The target is a bacterial dsDNA-mimic protein.

Target sequence: MHDVELWSLDELCDHAFAIFEELAVDNLTASDYQAYQQHYESQSYVDLVPPGEGWEELAGTELDPQLHFEAQIGLAGEAGAPDRVLARILLSRDKDESLCHALWRGQF

Starting nanobody, numbered sequentially along the chain: EVQLVESGGGLVQPGGSLTLSCAASGFTISAAYSAWYRQAPGKKRELVAGISSSGNKKYMDSVKGRFTISRDNAKNSVYLQMNSLRAEDTAVYYCATMQLDSKDDGYKFYRLWGQGTLVTVSS

In silico complex, binder last:
Amino acid sequence: MHDVELWSLDELCDHAFAIFEELAVDNLTASDYQAYQQHYESQSYVDLVPPGEGWEELAGTELDPQLHFEAQIGLAGEAGAPDRVLARILLSRDKDESLCHALWRGQF
Amino acid sequence: EVQLVESGGGLVQPGGSLTLSCAASGFTISAAYSAWYRQAPGKKRELVAGISSSGNKKYMDSVKGRFTISRDNAKNSVYLQMNSLRAEDTAVYYCATMQLDSKDDGYKFYRLWGQGTLVTVSS
């Protein structure tokens, strides 16, 4: 903990979006990817939450709640409609840790 | 209400320079992460440069040393200085920000996009 360089939370969110942008075309359905591309008023968001169950098994490592976040990337619903979560990305605030695992809509 | 407006795009010859501007209204740009993305026809949108609320900057490898992102808090604007332009820099350039939800019950950040400005590098 002490001697690590950490992303600030806004930097971590942008890092999550950059990963999403790189991978989304290959991992989302055409319909979901098209919906994402057409939201320039950006109803898109990142919600940084504690990692949900199952991530330690998927990642093959124990997770530290002070370092590891699940970034939920999605489209905000219009009034009265639920949000559409497009991806869940496991990330580390530690700039030197290469932890990155993603689950895409349809896998969760 | 809140919006980002890009300007400064145009036609330029290889080796030339352009400065892109991104003016924010309805919020304070210094409190937000800001970035420039670009998208060429038939390609995915890619991060070009970013500047955090604390002033930390990052760049994609292909633009390091040629492009500089900066923020002017007095003008509530973010800039991308593009030097030594190449044909492969041709794209629509988008300004984007990340803003924490004002309800702030957690770490939810909304992305705001501008409408884009076209940069064409052609002899």

None of these binders has been made or assayed; all structures and binding effects are predictions.

## Candidate 1

The replacement p.Tyr110Arg changes a CDR3 residue that rests against target Tyr45. Predicted binding is improved, and this candidate becomes the incumbent, the design on which further replacements are made. Arg110 keeps the contact. Elsewhere, binder Arg111 gains a salt bridge to target Glu21 but loses a backbone hydrogen bond to target Ser44. The added positive charge probably suits this acidic target.

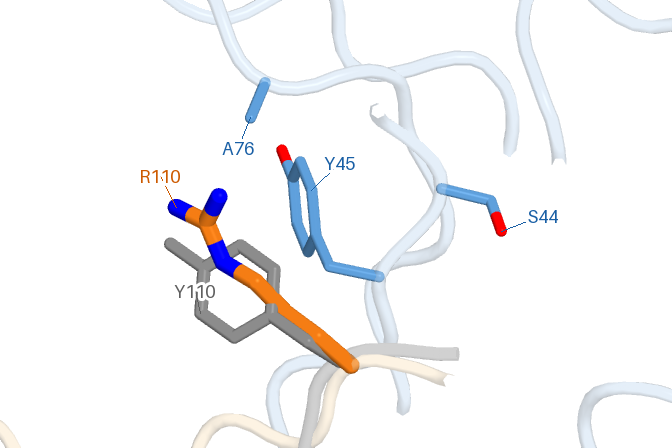
Close-up of p.Tyr110Arg, with the old side chain gray, the new one orange, and target Ser44, Tyr45 and Ala76 blue. Here and below, any dashes link polar atoms that lie close in one sampled model; only those that persist from model to model count as bonds in the text.

## Candidate 2

In CDR3, p.Met98Arg replaces a methionine lying against Cys13, Asp14 and Phe17 of a target helix. The change is computed to be strongly unfavorable. Arg98 forms salt bridges with target Asp10 and Asp14 but leaves Phe17, and binder Ser52 loses target Glu11. Charge pairing apparently cannot make up for hydrophobic packing here.

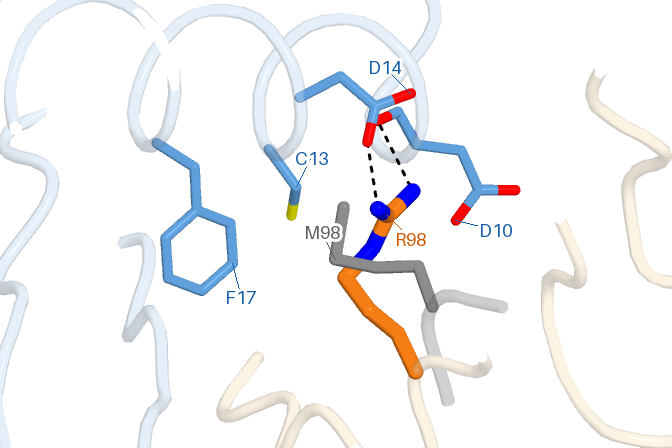
Replacement p.Met98Arg beside target Asp10, Cys13, Asp14 and Phe17.

## Candidate 3

This candidate carries p.Tyr33Arg/p.Lys103Thr/p.Tyr107Val/p.Arg111Val. Tyr33 in CDR1 contacts target Asp10 and Asp14. In CDR3, Lys103 pairs with target Asp47, Tyr107 meets target Leu9 and Leu48, and Arg111 reaches target Phe17, Glu21 and Tyr36. Predicted binding is greatly reduced, and no reliable complex emerges. Removing aromatic packing and salt bridges together may be responsible.

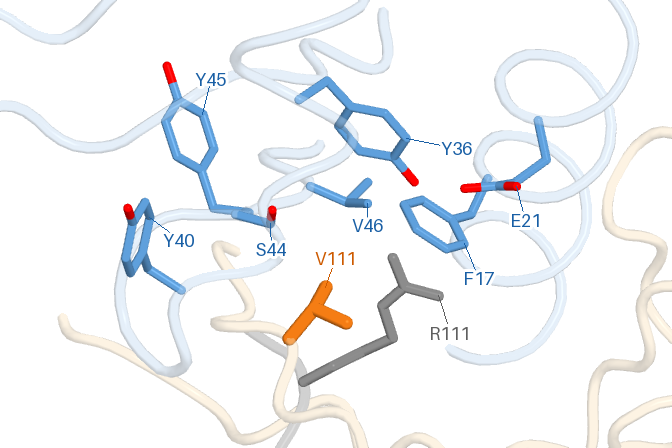
The p.Arg111Val site with target Phe17, Glu21 and Tyr36.

## Candidate 4

With p.Tyr107Pro, the binder changes a residue that touches target Leu9 and shares a backbone hydrogen bond with target Leu48. A much weaker binder is expected, and its placement is uncertain. Proline lacks an amide hydrogen and restricts the backbone, which likely disrupts pairing with the target strand.

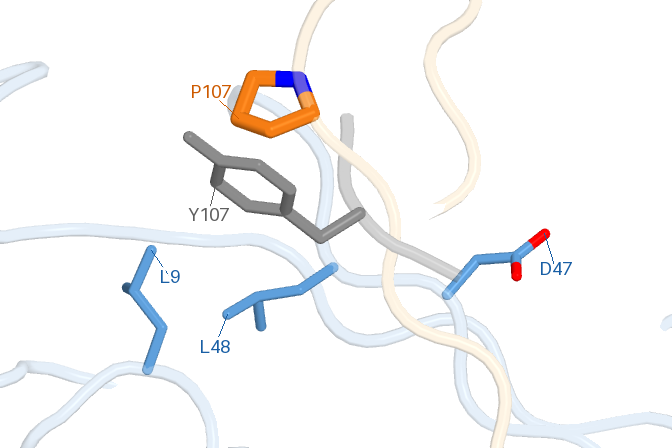
Replacement p.Tyr107Pro near target Leu9, Asp47 and Leu48.

## Candidate 5

The replacement p.Lys108Glu reverses the charge of a CDR3 lysine that lies along target Tyr45 and Asp47 and forms a salt bridge with Asp83. It is computed to be highly unfavorable, leaving no dependable binding mode. The two target aspartates probably repel the glutamate.

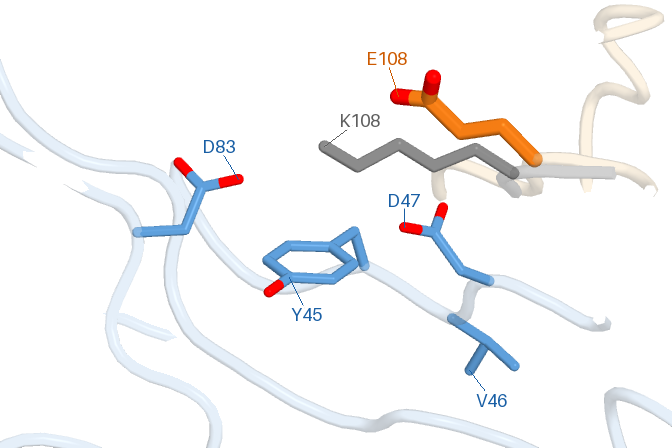
Target Tyr45, Asp47 and Asp83 around p.Lys108Glu.

## Candidate 6

Next is p.Ser54Lys/p.Lys58His/p.Phe109Leu/p.Arg110Asn. In CDR2, Ser54 hydrogen-bonds to target Glu11 and Lys58 pairs with target Asp14. In CDR3, Phe109 sits against target Leu9, Asp10 and Cys13, and Arg110 against target Tyr45. Predicted binding is sharply reduced, with no trustworthy structure. Losing both positive charge and the phenyl ring is a plausible cause.

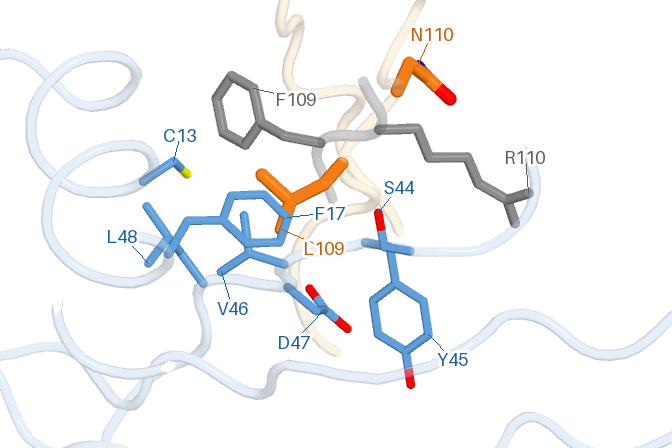
Replacements p.Phe109Leu/p.Arg110Asn laid onto the incumbent's pose, with target Cys13, Tyr45 and Val46.

## Candidate 7

In p.Asn56Pro/p.Gly106Asn/p.Tyr107Phe/p.Arg111Lys, the affected contacts are a hydrogen bond from CDR2 Asn56 to target Glu11, the glancing approach of Gly106 to target residues 47–49, Tyr107 on target Leu9, and Arg111 on target Phe17, Glu21 and Tyr36. This is expected to be a far weaker binder, and it cannot be placed reliably. Adding proline and removing glycine may distort the loops, though neither is isolated.

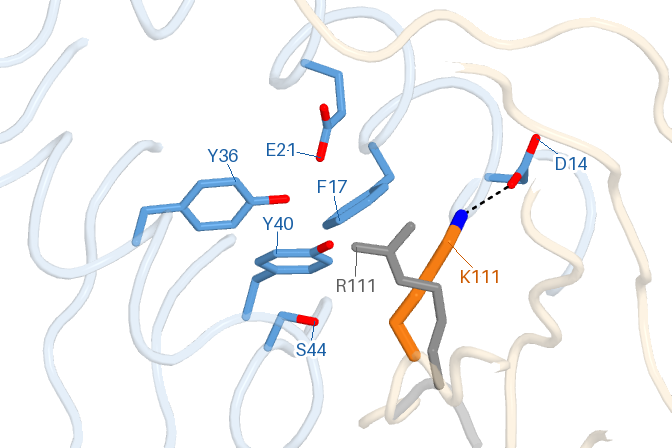
The p.Arg111Lys site with target Phe17, Glu21 and Tyr36.

## Candidate 8

The set p.Ser52Phe/p.Ser53Lys/p.Asn56Gly/p.Phe109Val alters CDR2 residues that hydrogen-bond to target Asp10 and Glu11, plus the CDR3 ring on the same helix. It is computed to be very unfavorable, without a convincing complex. Lost hydrogen bonds and reduced packing could both contribute.

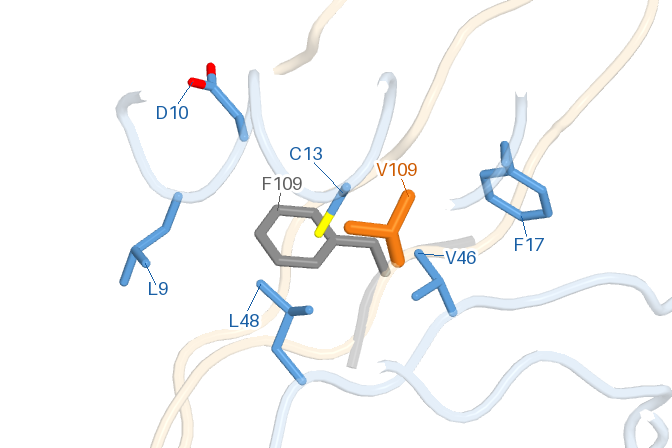
The p.Phe109Val site with target Leu9, Cys13 and Val46.

## Candidate 9

On its own, p.Tyr107Ala shortens the residue that contacts target Leu9 and the Leu48 backbone. Predicted binding is reduced. Ala107 loses both interactions and only grazes target Asp47, suggesting that in this sequence the ring helps seat the loop.

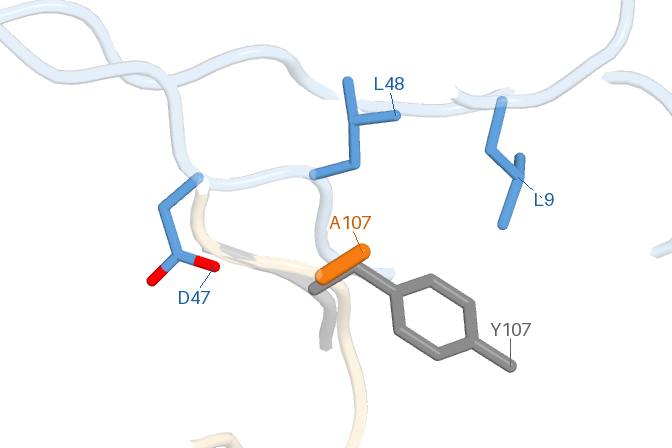
Replacement p.Tyr107Ala near target Leu9, Asp47 and Leu48.

## Candidate 10

Here p.Asn56Glu/p.Lys58Asn/p.Phe109Val/p.Arg111Glu changes residues whose target partners include Glu11, Asp14, Cys13 and Glu21, respectively. A much weaker binder is expected, with no well-defined position on the target. The shift toward negative charge probably causes repulsion, and valine offers less packing surface.

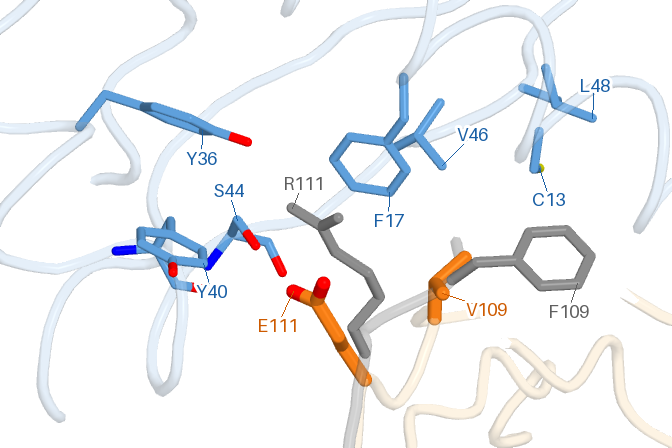
Replacements p.Phe109Val/p.Arg111Glu laid onto the incumbent's pose, with target Cys13, Phe17 and Tyr36.

## Candidate 11

The combination p.Ser52Lys/p.Ser53Thr/p.Ser54Asn/p.Tyr107Phe exchanges the CDR2 serines bonded to target Asp10 and Glu11, along with the tyrosine on target Leu9. Predicted binding is greatly reduced, and the complex is uncertain. Larger side chains may not fit where the serines approach the helix, even with a complementary charge.

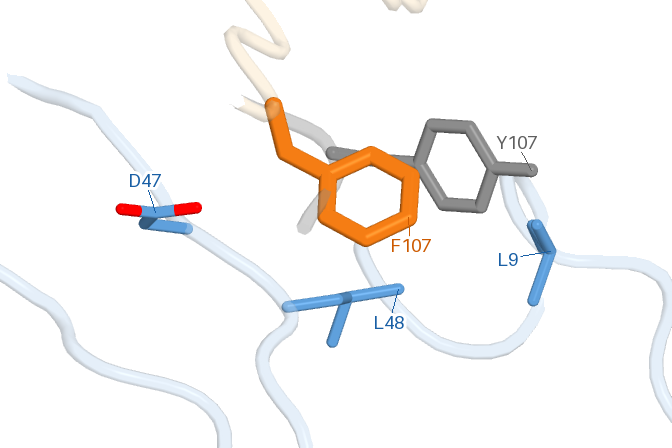
Replacement p.Tyr107Phe overlaid on the incumbent's pose, with target Leu9, Asp47 and Leu48.

## Candidate 12

The replacement p.Arg111Gln neutralizes a residue that leans on target Phe17, pairs with Glu21 and hydrogen-bonds to Tyr36. It is computed to be strongly unfavorable. Gln111 keeps target Phe17 and gains packing and a backbone hydrogen bond with target Ser44, but drops the other partners. Framework Arg45 also loses its salt bridge to target Glu41. Positive charge at position 111 seems to matter more than the new contacts.

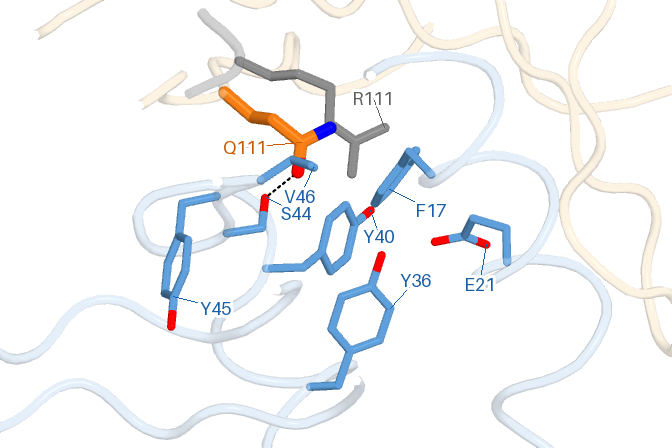
Target Phe17, Glu21, Tyr36 and Ser44 around p.Arg111Gln.

## Candidate 13

With p.Met98Trp, an indole takes the place of the methionine on target Cys13, Asp14 and Phe17. Predicted binding is greatly improved, making this the incumbent. Trp98 retains those contacts, hydrogen-bonds to target Asp14 and reaches Ser44, Tyr45 and Val46 of the target strand. Binder Arg111 shifts from target Phe17 and Glu21 to Ser44. The broad ring likely fills the space between helix and strand, supplying a hydrogen bond without burying a charge as arginine might.

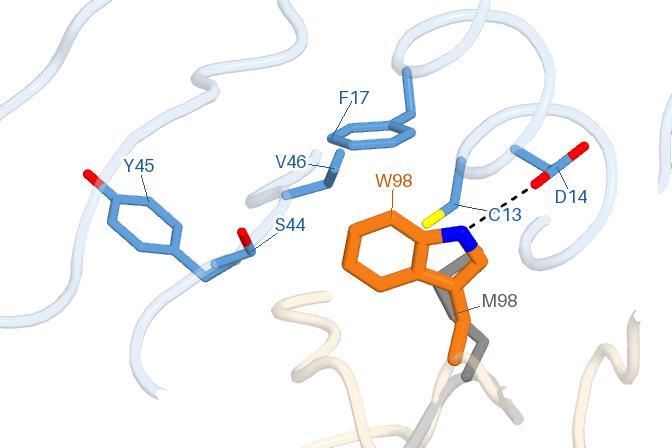
Replacement p.Met98Trp among target Cys13, Asp14, Phe17, Ser44, Tyr45 and Val46.

## Candidate 14

In CDR1, p.Tyr33Asn replaces a ring that covers target Asp10, Glu11 and Asp14 and hydrogen-bonds to the last. The candidate is expected to be a far weaker binder and has no reliable placement. Asparagine is probably too short to cover this face of the helix.

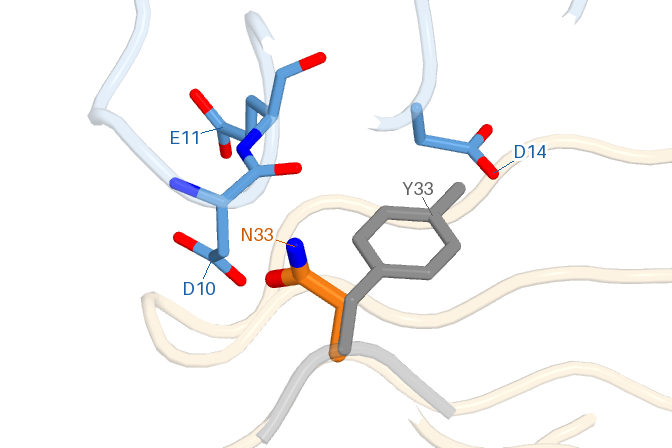
Replacement p.Tyr33Asn laid onto the incumbent's pose, with target Asp10, Glu11 and Asp14.

## Candidate 15

The set p.Tyr33Ile/p.Ser52Ile/p.Ser54Ile/p.Phe109Val changes the tyrosine and serines around target Glu11, and the phenylalanine touching target Leu9, Asp10, Cys13 and Leu48. Predicted binding is sharply reduced, with no credible complex. Isoleucine cannot hydrogen-bond to carboxylates through its side chain, which may compound the loss of both rings.

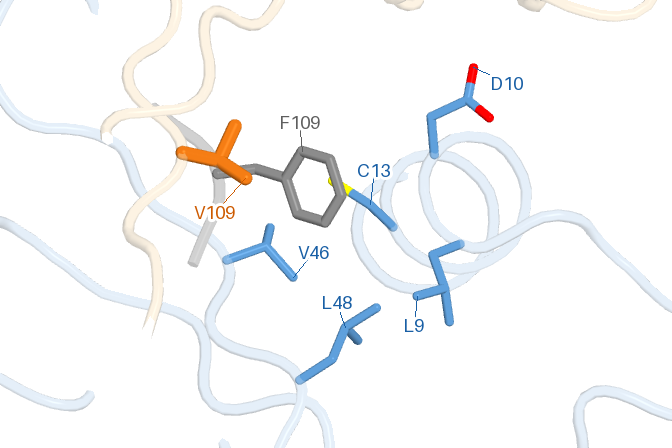
Replacement p.Phe109Val overlaid on the incumbent's pose, with target Leu9, Cys13 and Leu48.

## Candidate 16

This candidate carries p.Ala32Gly/p.Gln99Val/p.Asp101Leu/p.Tyr107Ala. Ala32 in CDR1 only brushes target Asp10, Gln99 and Asp101 in CDR3 have no lasting target contact, and Tyr107 meets target Leu9, Leu48 and Phe69. The combination is computed to be favorable, and all four replacements pass into the incumbent.

Ala107 now keeps target Leu9 and the backbone bond to Leu48, unlike in candidate 9. Binder Arg110 gains contacts with target Ala76 and the Ser42 backbone, while binder Tyr33 loses its hydrogen bond to target Asp14. Removing a negative charge or reshaping the loop may help, but no single replacement can be credited.

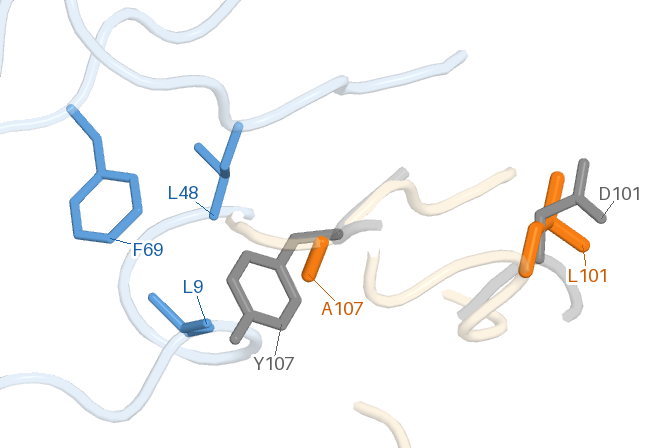
Replacements p.Asp101Leu/p.Tyr107Ala with target Leu9, Leu48 and Phe69.

## Candidate 17

The replacement p.Gly32Glu adds a side chain where the binder skims target Asp10. Predicted binding is reduced. Glu32 still makes little contact, but binder Trp98, Asp105 and Ala107 lose their packing against target Ser44, Pro50 and Leu9, respectively. Repulsion from target Asp10 may nudge the binder out of position.

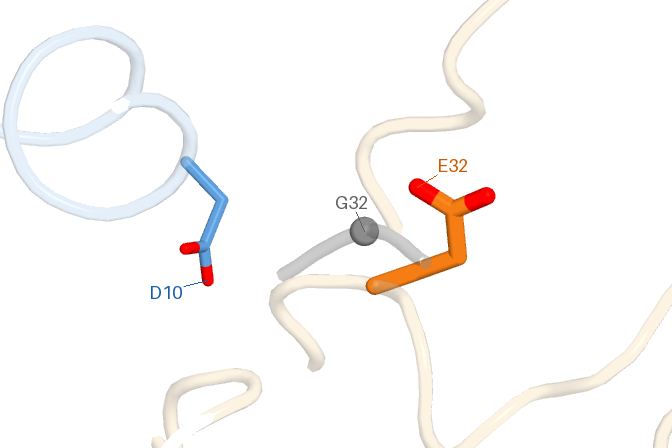
Replacement p.Gly32Glu beside target Asp10.

## Candidate 18

Alone, p.Phe109Leu changes the residue that rests on target Leu9, Asp10 and Cys13 and pairs with the Val46 backbone. A much weaker binder is expected, and no dependable structure results. Hydrophobicity seems insufficient here without the size and flat shape of the ring.

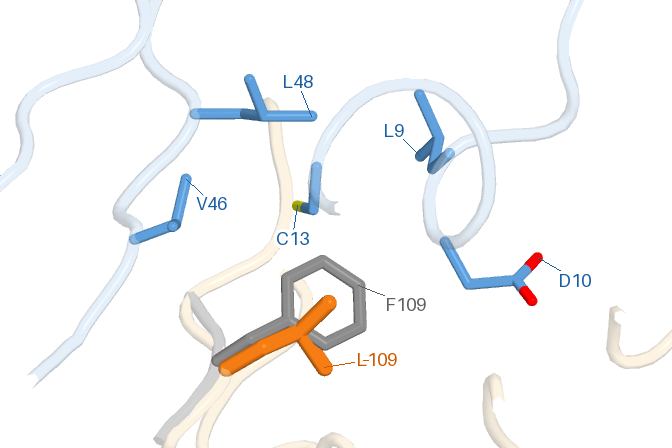
Target Leu9, Asp10, Cys13 and Val46 around p.Phe109Leu.

## Candidate 19

In p.Gly32Val/p.Gly106Ala/p.Phe109Asp/p.Arg110Glu, Gly32 lightly touches target Asp10, and Gly106 target Leu9, Leu48 and Phe69. Phe109 links the target helix and strand, and Arg110 contacts target Ser42 and Ala76. The set is computed to be highly unfavorable, leaving the binder's position unresolved. Putting acids in place of a packing ring and a positive charge probably conflicts with this acidic surface.

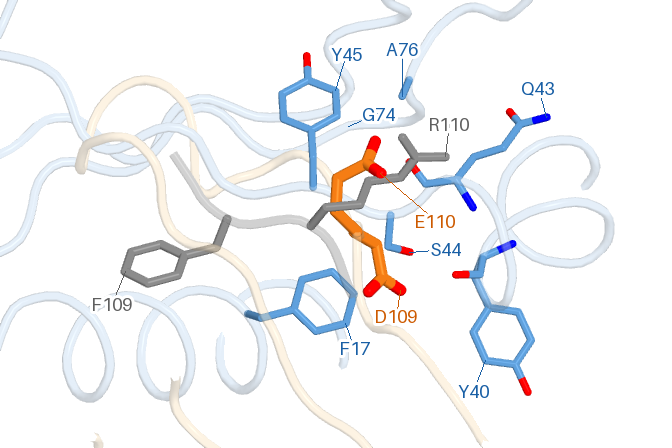
Replacements p.Phe109Asp/p.Arg110Glu laid onto the incumbent's pose, with target Phe17, Tyr45 and Ala76.

## The resulting design

Candidate 16 is the best overall and is expected to be a much stronger binder than the starting nanobody. It carries p.Ala32Gly/p.Met98Trp/p.Gln99Val/p.Asp101Leu/p.Tyr107Ala/p.Tyr110Arg.

Final sequence: EVQLVESGGGLVQPGGSLTLSCAASGFTISAGYSAWYRQAPGKKRELVAGISSSGNKKYMDSVKGRFTISRDNAKNSVYLQMNSLRAEDTAVYYCATWVLLSKDDGAKFRRLWGQGTLVTVSS

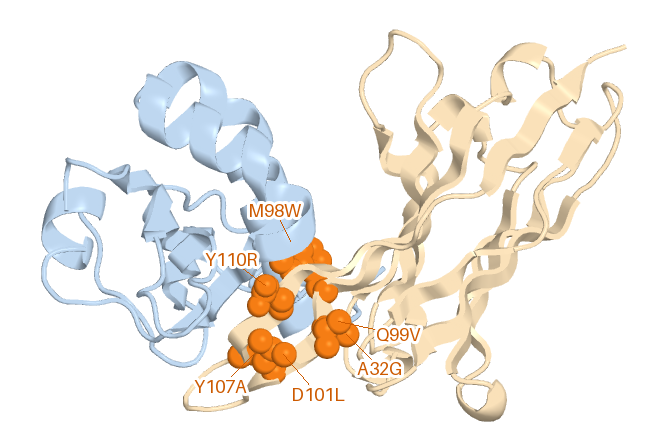
The whole final complex, with the target pale blue, the binder pale orange and side chains that differ from the start as orange spheres.

## What the target wants

The predictions favor aromatic residues against the target helix: binder Trp98 spanning Cys13, Asp14, Phe17 and the neighboring strand, binder Phe109 on Leu9 and Cys13, and binder Tyr33 across Asp10, Glu11 and Asp14. They also favor backbone pairing of binder positions 107, 109 and 111 with target Leu48, Val46 and Ser44. Alanine can serve at 107 in a sequence that preserves this pairing.

Around that core, the modelled preference is for positive charge at binder positions 108, 110 and 111. Binder Ser52, Ser53, Asn56 and Lys58 supply polar partners for the helix's acidic residues, although they are changed only in combinations.

The predictions argue against acidic side chains facing the target's carboxylates, arginine at binder position 98, proline at 107, and smaller substitutes for the rings at 33 and 109.